A nanobody against a GspH domain protein

An arginine stands on one strand of our target, with a glutamate on another strand at the same site. The target is a general secretion pathway GspH domain-containing protein from a Planctomycetales bacterium, possibly just one domain of it.

Here is the target: MITLIGILSSIVIARNGRTLLGNFGAQADCRRLSLDLLRAQRLSITTGENHFIQFPATTGKGITYRLRRRTATGVQNVESRTLGEDVSITASHTVMEFTFEGQALGAYQITLAGNARSWQMNVVPITGAMQVTEL

And here is our binder, the starting nanobody: EVQLVESGGGLVQAGGSLGLSCSASGLTVSTADNGWYRQAPGKQREFVARILSDGGTYYADTVKGRFTISRDNAKNTVYLQMNSLKPEDTAVYYCSSLLPSFGDYWGQGTLVTVSS

The two are predicted to dock like this:
Amino acid sequence: MITLIGILSSIVIARNGRTLLGNFGAQADCRRLSLDLLRAQRLSITTGENHFIQFPATTGKGITYRLRRRTATGVQNVESRTLGEDVSITASHTVMEFTFEGQALGAYQITLAGNARSWQMNVVPITGAMQVTEL
Amino acid sequence: EVQLVESGGGLVQAGGSLGLSCSASGLTVSTADNGWYRQAPGKQREFVARILSDGGTYYADTVKGRFTISRDNAKNTVYLQMNSLKPEDTAVYYCSSLLPSFGDYWGQGTLVTVSS
């Protein structure tokens, strides 16, 4: 009986720690995805073939996205990454593509959310820079 | 099973027009990234036009202003309207679809011949 209060306190501490780690996971995933978008742009320029980030849906949690290359004969996978299991995404597009000139084919916006905190990313087409704002 | 079937190819005189269709089954064109490619005899396949899931369009420089890509989501069909055709547009035209599930699918092609 004496340890019952200790057990309940440990459960509360574990939940708070998991919430904090979930928010760190979303921030880390935001940084990783911005670097993958930059890499897609740079690979488009260096190889002369369009590259893109593809999401399986515009919304989801713990999803896998892929960096891919368009060739004349089909699409090749370059990299696959999985968001943290507690990380939610809302993306403006399922395909975020860069040309061999380094230009984006659209204006792109992505929101990544942890348990209590969210980050929004906007892609600047010409530079490929990721502008990140906490919401 | 995913299947893409092109139609509308044929013989046309230079300066003429031709409309191609790509009927899809086993996928939904409104959620896909759809495109047209072409391959002339003895040449590599080249990009012609693309329509993104959000409706945005992109064209090769050699066809801008002459070709228009579109889709009809109710008919699950992608179109390529080709105007002001030139003999160098002679090729087998292929439609393609890139799905959100990462599937990359191609049709069998339709021959377009432009005579002078």

Every structure and every shift in binding comes from computation, not experiment. Numbering runs sequentially along each chain, without an antibody scheme. Each design alters the parent sequence, meaning the best so far, and the residue changed is always the binder's.

Design 1. We begin in CDR3, changing phenylalanine 102 to tyrosine. The phenylalanine rests against the target's Gln54, Pro56 and Arg66, with a backbone hydrogen bond to Arg68. With tyrosine, the binder is predicted to hold the target less firmly. No reliable pose emerges, so we can only guess that the hydroxyl fits poorly.

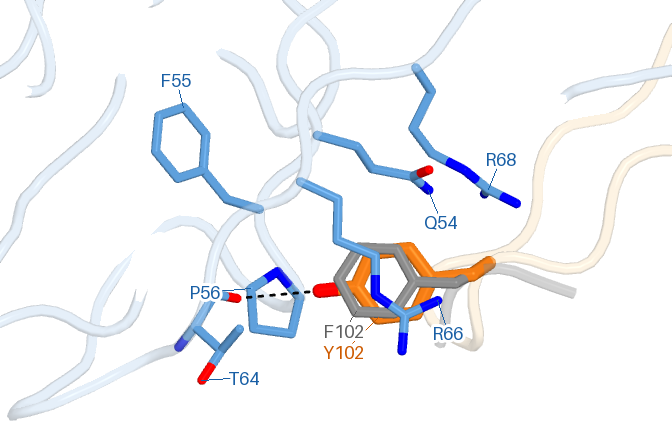
Phenylalanine 102 to tyrosine near target Gln54, Pro56 and Arg66, with the old side chain gray, the new one orange and target residues blue. Each close-up shows one of several predicted models, with close polar atoms joined by dashes; only those that persist from model to model count as bonds in the text.

Design 2. In CDR1, we change aspartate 33 to histidine. The aspartate forms a salt bridge with that target arginine, Arg70, but also lies near the like-charged Glu97. This variant should bind less tightly than the parent sequence. Its placement is uncertain, but losing the negative charge is a likely cause.

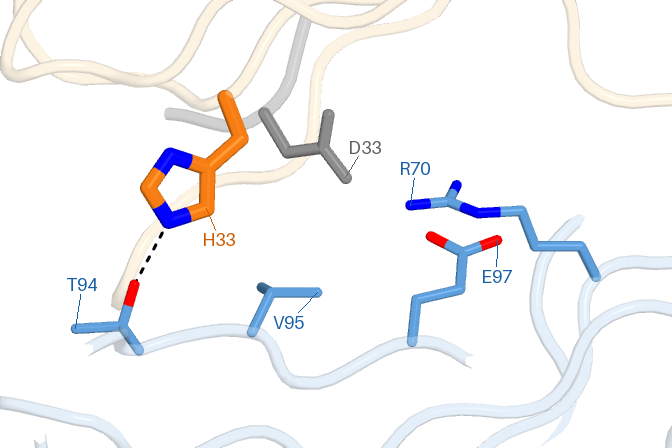
Aspartate 33 to histidine, with target Arg70 and Glu97.

Design 3. Now we change the same Arg70 partner, aspartate 33, to glutamate. The binder is expected to engage the target more tightly, and this becomes the parent sequence. The salt bridge survives and the close approach to Glu97 disappears, though binder Asp54 loses its hydrogen bond to target His93. The longer side chain may place the charge better.

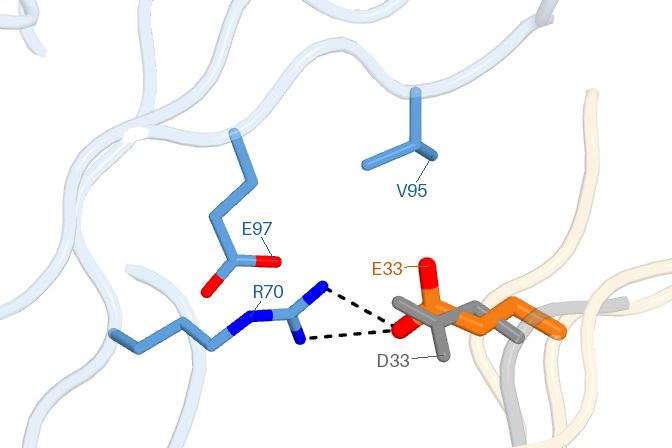
Aspartate 33 to glutamate, with target Arg70 and Glu97.

Design 4. In CDR2, we change arginine 50 to glycine. This arginine lies against target Arg70, despite their shared charge, and forms a salt bridge with Glu97. The change produces a large predicted loss in binding. There is no dependable pose, but glycine can supply neither the packing nor the charge.

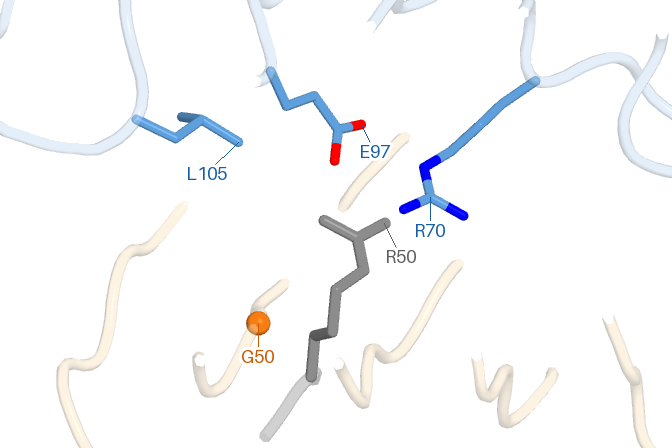
Arginine 50 to glycine, with target Arg70 and Glu97.

Design 5. Next is arginine 50 to tyrosine, putting a ring where the arginine meets target Arg70 and Glu97. The modelled binder holds the target far less firmly. Again the pose is unresolved, though the result suggests that bulk cannot substitute for the charge.

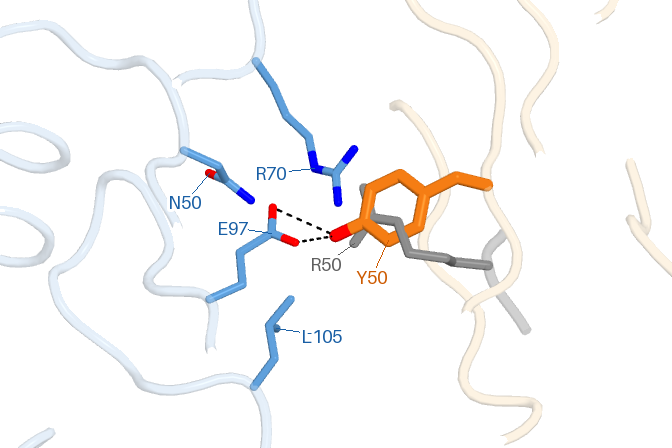
Arginine 50 to tyrosine, with target Arg70 and Glu97.

Design 6. In CDR3, we change leucine 98, which nestles against target Phe52 and Gln54, to isoleucine. This variant should bind less tightly than the parent sequence. Isoleucine touches Val75 instead. Binder Asp104 trades Val75 for a salt bridge with Arg68, Phe102 loses its backbone bond, and Arg45 gains a hydrogen bond to target Thr73. Branching nearer the backbone seems to unsettle the loop.

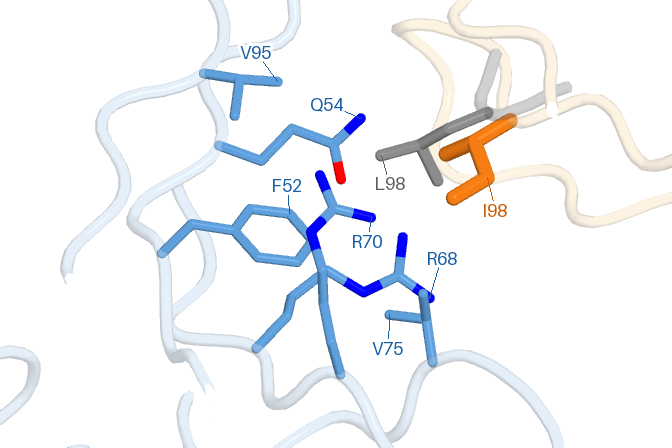
Leucine 98 to isoleucine, with target Phe52, Gln54 and Val75.

Design 7. Also in CDR3, we change aspartate 104 to glutamate. The aspartate touches target Val75 and hydrogen-bonds to its backbone. The binder is predicted to engage the target more tightly, so we carry the change forward. Glutamate keeps both contacts and adds packing on Gly74, probably thanks to its extra methylene.

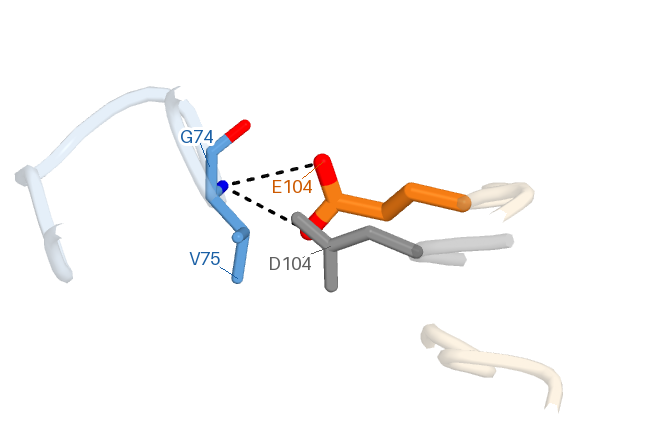
Aspartate 104 to glutamate, with target Gly74 and Val75.

Design 8. We change glutamate 33, the salt-bridge partner of target Arg70, to valine. This produces a large loss in computed binding. No trustworthy pose is found, but valine, like histidine, lacks the negative charge that this position appears to need.

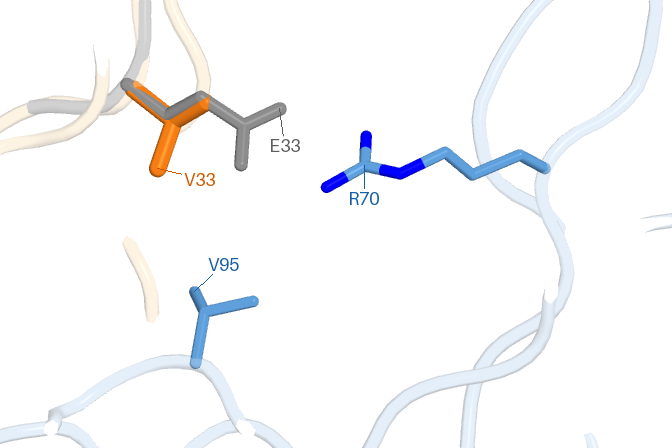
Glutamate 33 to valine, laid onto the parent's pose, with target Arg70 and Val95.

Design 9. In CDR3, we change leucine 99 to alanine. The leucine's only contact is a backbone hydrogen bond to target Gln54. With alanine, the binder is expected to hold the target more firmly, giving us a new parent sequence. The same bond remains, so the contacts do not explain the gain.

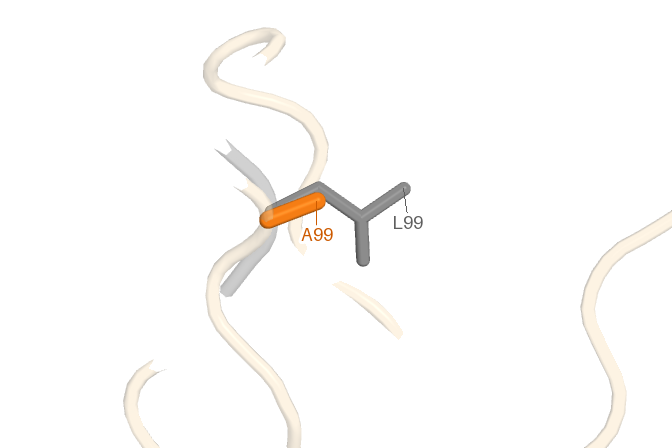
Leucine 99 to alanine, with no target residue near enough to draw.

Design 10. We change leucine 98, the residue against target Phe52 and Gln54, to tyrosine. This variant should bind far less tightly than the parent sequence. It cannot be placed with confidence, and the ring may simply be too large for the space.

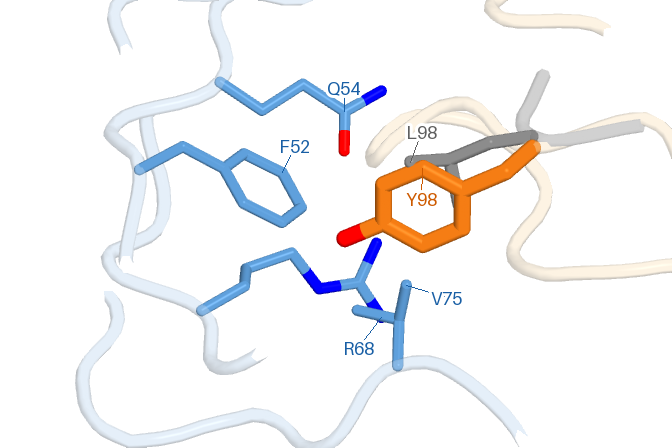
Leucine 98 to tyrosine, laid onto the parent's pose, with target Phe52, Gln54 and Val75.

Design 11. We change alanine 99, with its backbone bond to target Gln54, to serine. The binder is predicted to engage the target about as tightly as before, and we keep alanine. The bond persists, although binder Phe102 slips off target Pro56. The hydroxyl apparently adds nothing useful.

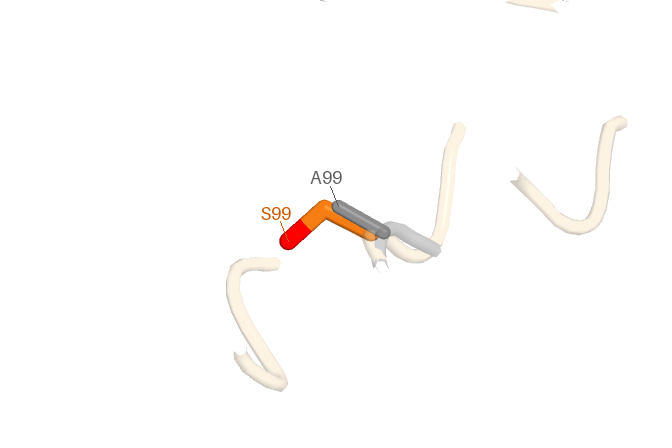
Alanine 99 to serine, with no target residue near enough to draw.

Design 12. We change phenylalanine 102 to leucine. In the current parent, the ring covers target Gln54, Pro56, Thr64, Tyr65 and Arg66, and the backbone bonds to Arg68. The change produces a large predicted loss in binding. Leucine finds no lasting contact, binder Ala99 switches its backbone bond from Gln54 to Arg68, and Tyr58 leaves target Leu105. This patch probably needs a broad, flat ring, and the tyrosine result suggests an unsubstituted one.

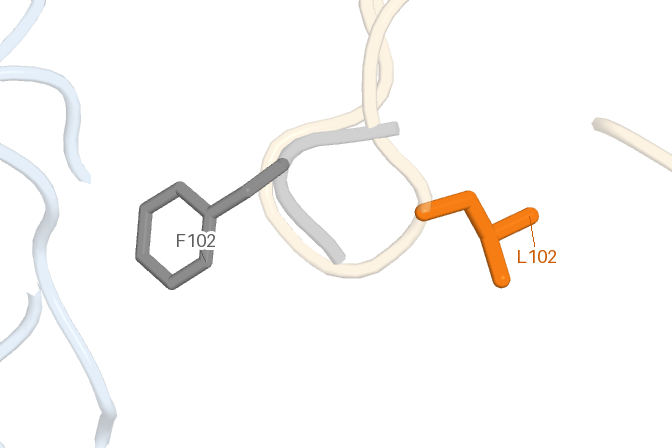
Phenylalanine 102 to leucine, with the old binder laid onto the new pose and no target residue near enough to draw.

Design 13. In CDR2, we change leucine 52, which only grazes target Val95, to tyrosine. The modelled binder holds the target far more firmly, and this becomes the parent sequence. Tyrosine packs on Val95 and hydrogen-bonds to Glu97, so both ring and hydroxyl plausibly help. Binder Arg50 regains its salt bridge with Glu97 and Tyr58 reaches target Thr99, although Glu33 is again near Glu97 and Phe102 leaves Thr64.

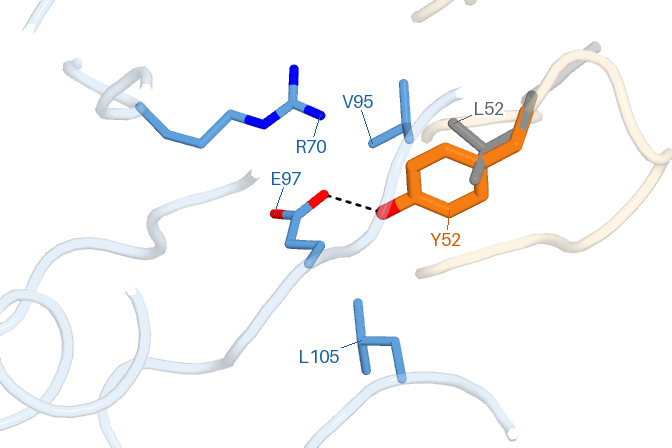
Leucine 52 to tyrosine, with target Val95 and Glu97.

Design 14. In this new setting, we revisit arginine 50 to tyrosine. The arginine still lies on target Arg70 and pairs with Glu97. This variant should bind far less tightly than the parent sequence. Tyrosine packs on Arg70 but offers Glu97 no salt bridge, and binder Glu33 abandons Arg70 for Thr94 and Val95. The two salt bridges seem to work as a network.

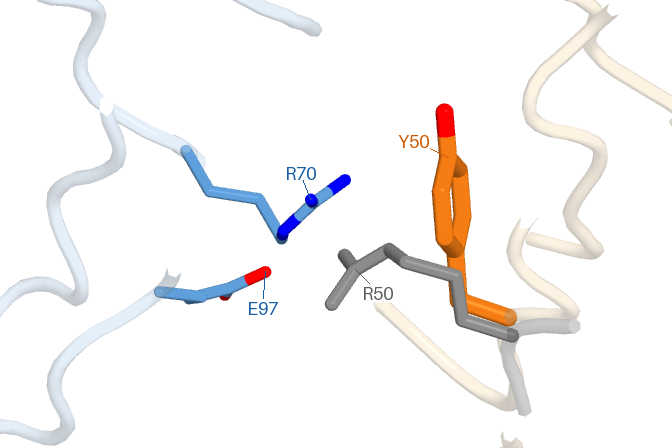
Arginine 50 to tyrosine, with target Arg70 and Glu97.

Design 15. We change leucine 98, now against target Phe52, Gln54 and Val75, to glycine. The binder is expected to engage the target far less tightly. Glycine makes no stable contact, the pose shifts, and binder Ala99 loses its bond to Gln54. Leucine likely anchors the loop with a shape that none of the three replacements matches.

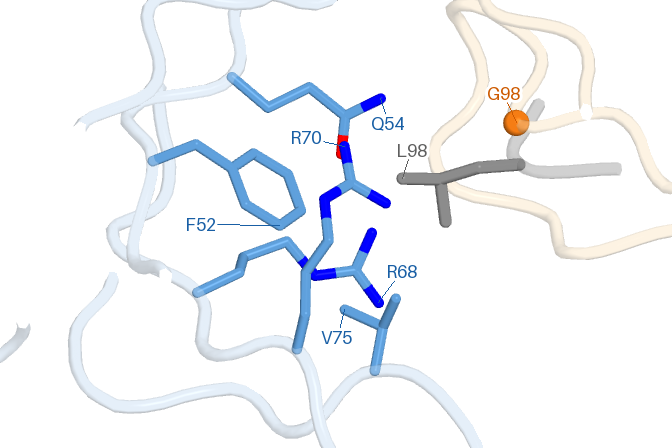
Leucine 98 to glycine, with target Phe52, Gln54 and Val75.

Design 16. We change tyrosine 52, which touches target Val95 and bonds to Glu97, to glutamine. This produces a loss in computed binding. Glutamine still meets Val95 but misses Glu97, and binder Tyr58 leaves Thr99, while Phe102 picks up Thr64 and Tyr65. Like leucine, glutamine may lack the reach and rigidity to serve both Val95 and Glu97.

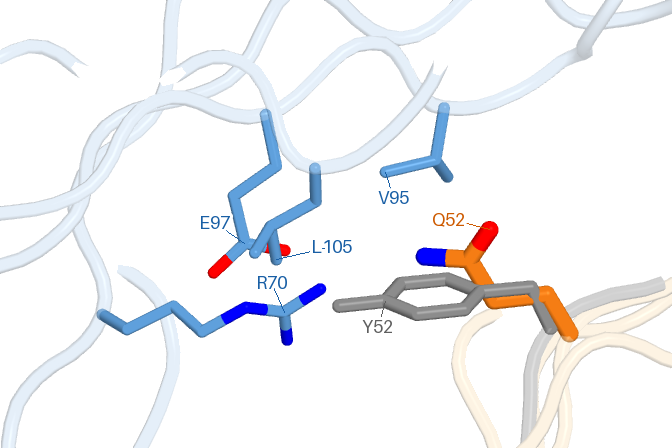
Tyrosine 52 to glutamine, with target Val95 and Glu97.

The best overall is design 13, which carries aspartate 33 to glutamate, leucine 52 to tyrosine, leucine 99 to alanine and aspartate 104 to glutamate. It is predicted to bind far more tightly than the starting nanobody, and its interface is modelled with confidence.

Here is its sequence: EVQLVESGGGLVQAGGSLGLSCSASGLTVSTAENGWYRQAPGKQREFVARIYSDGGTYYADTVKGRFTISRDNAKNTVYLQMNSLKPEDTAVYYCSSLAPSFGEYWGQGTLVTVSS

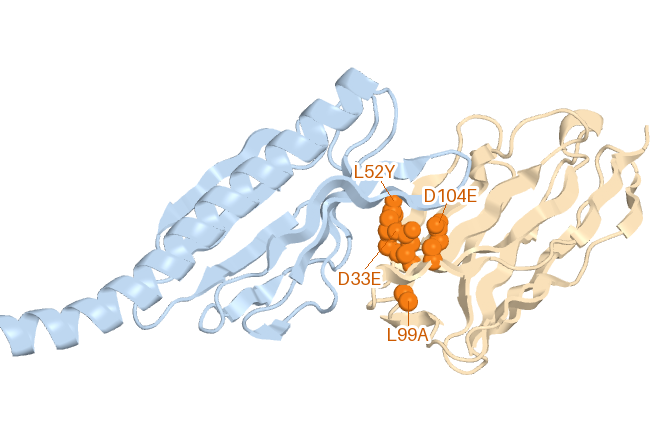
The final complex, with the target pale blue, the binder pale orange and the changed side chains as orange spheres.

So what does this target want? Around its Arg70 and Glu97, the predictions favor complementary charges from the binder, glutamate at 33 and arginine at 50, together with a tyrosine at 52 that covers Val95 and bonds to Glu97. In CDR3, they favor leucine at 98 against target Phe52, Gln54 and Val75, phenylalanine at 102 over Gln54, Pro56 and Arg66, and glutamate at 104 along Gly74 and Val75. Position 99 contacts the target through its backbone, and a small side chain suits it. The predictions argue against removing the charge at 33 or 50, shrinking the tyrosine at 52, or reshaping 98 or 102, even conservatively.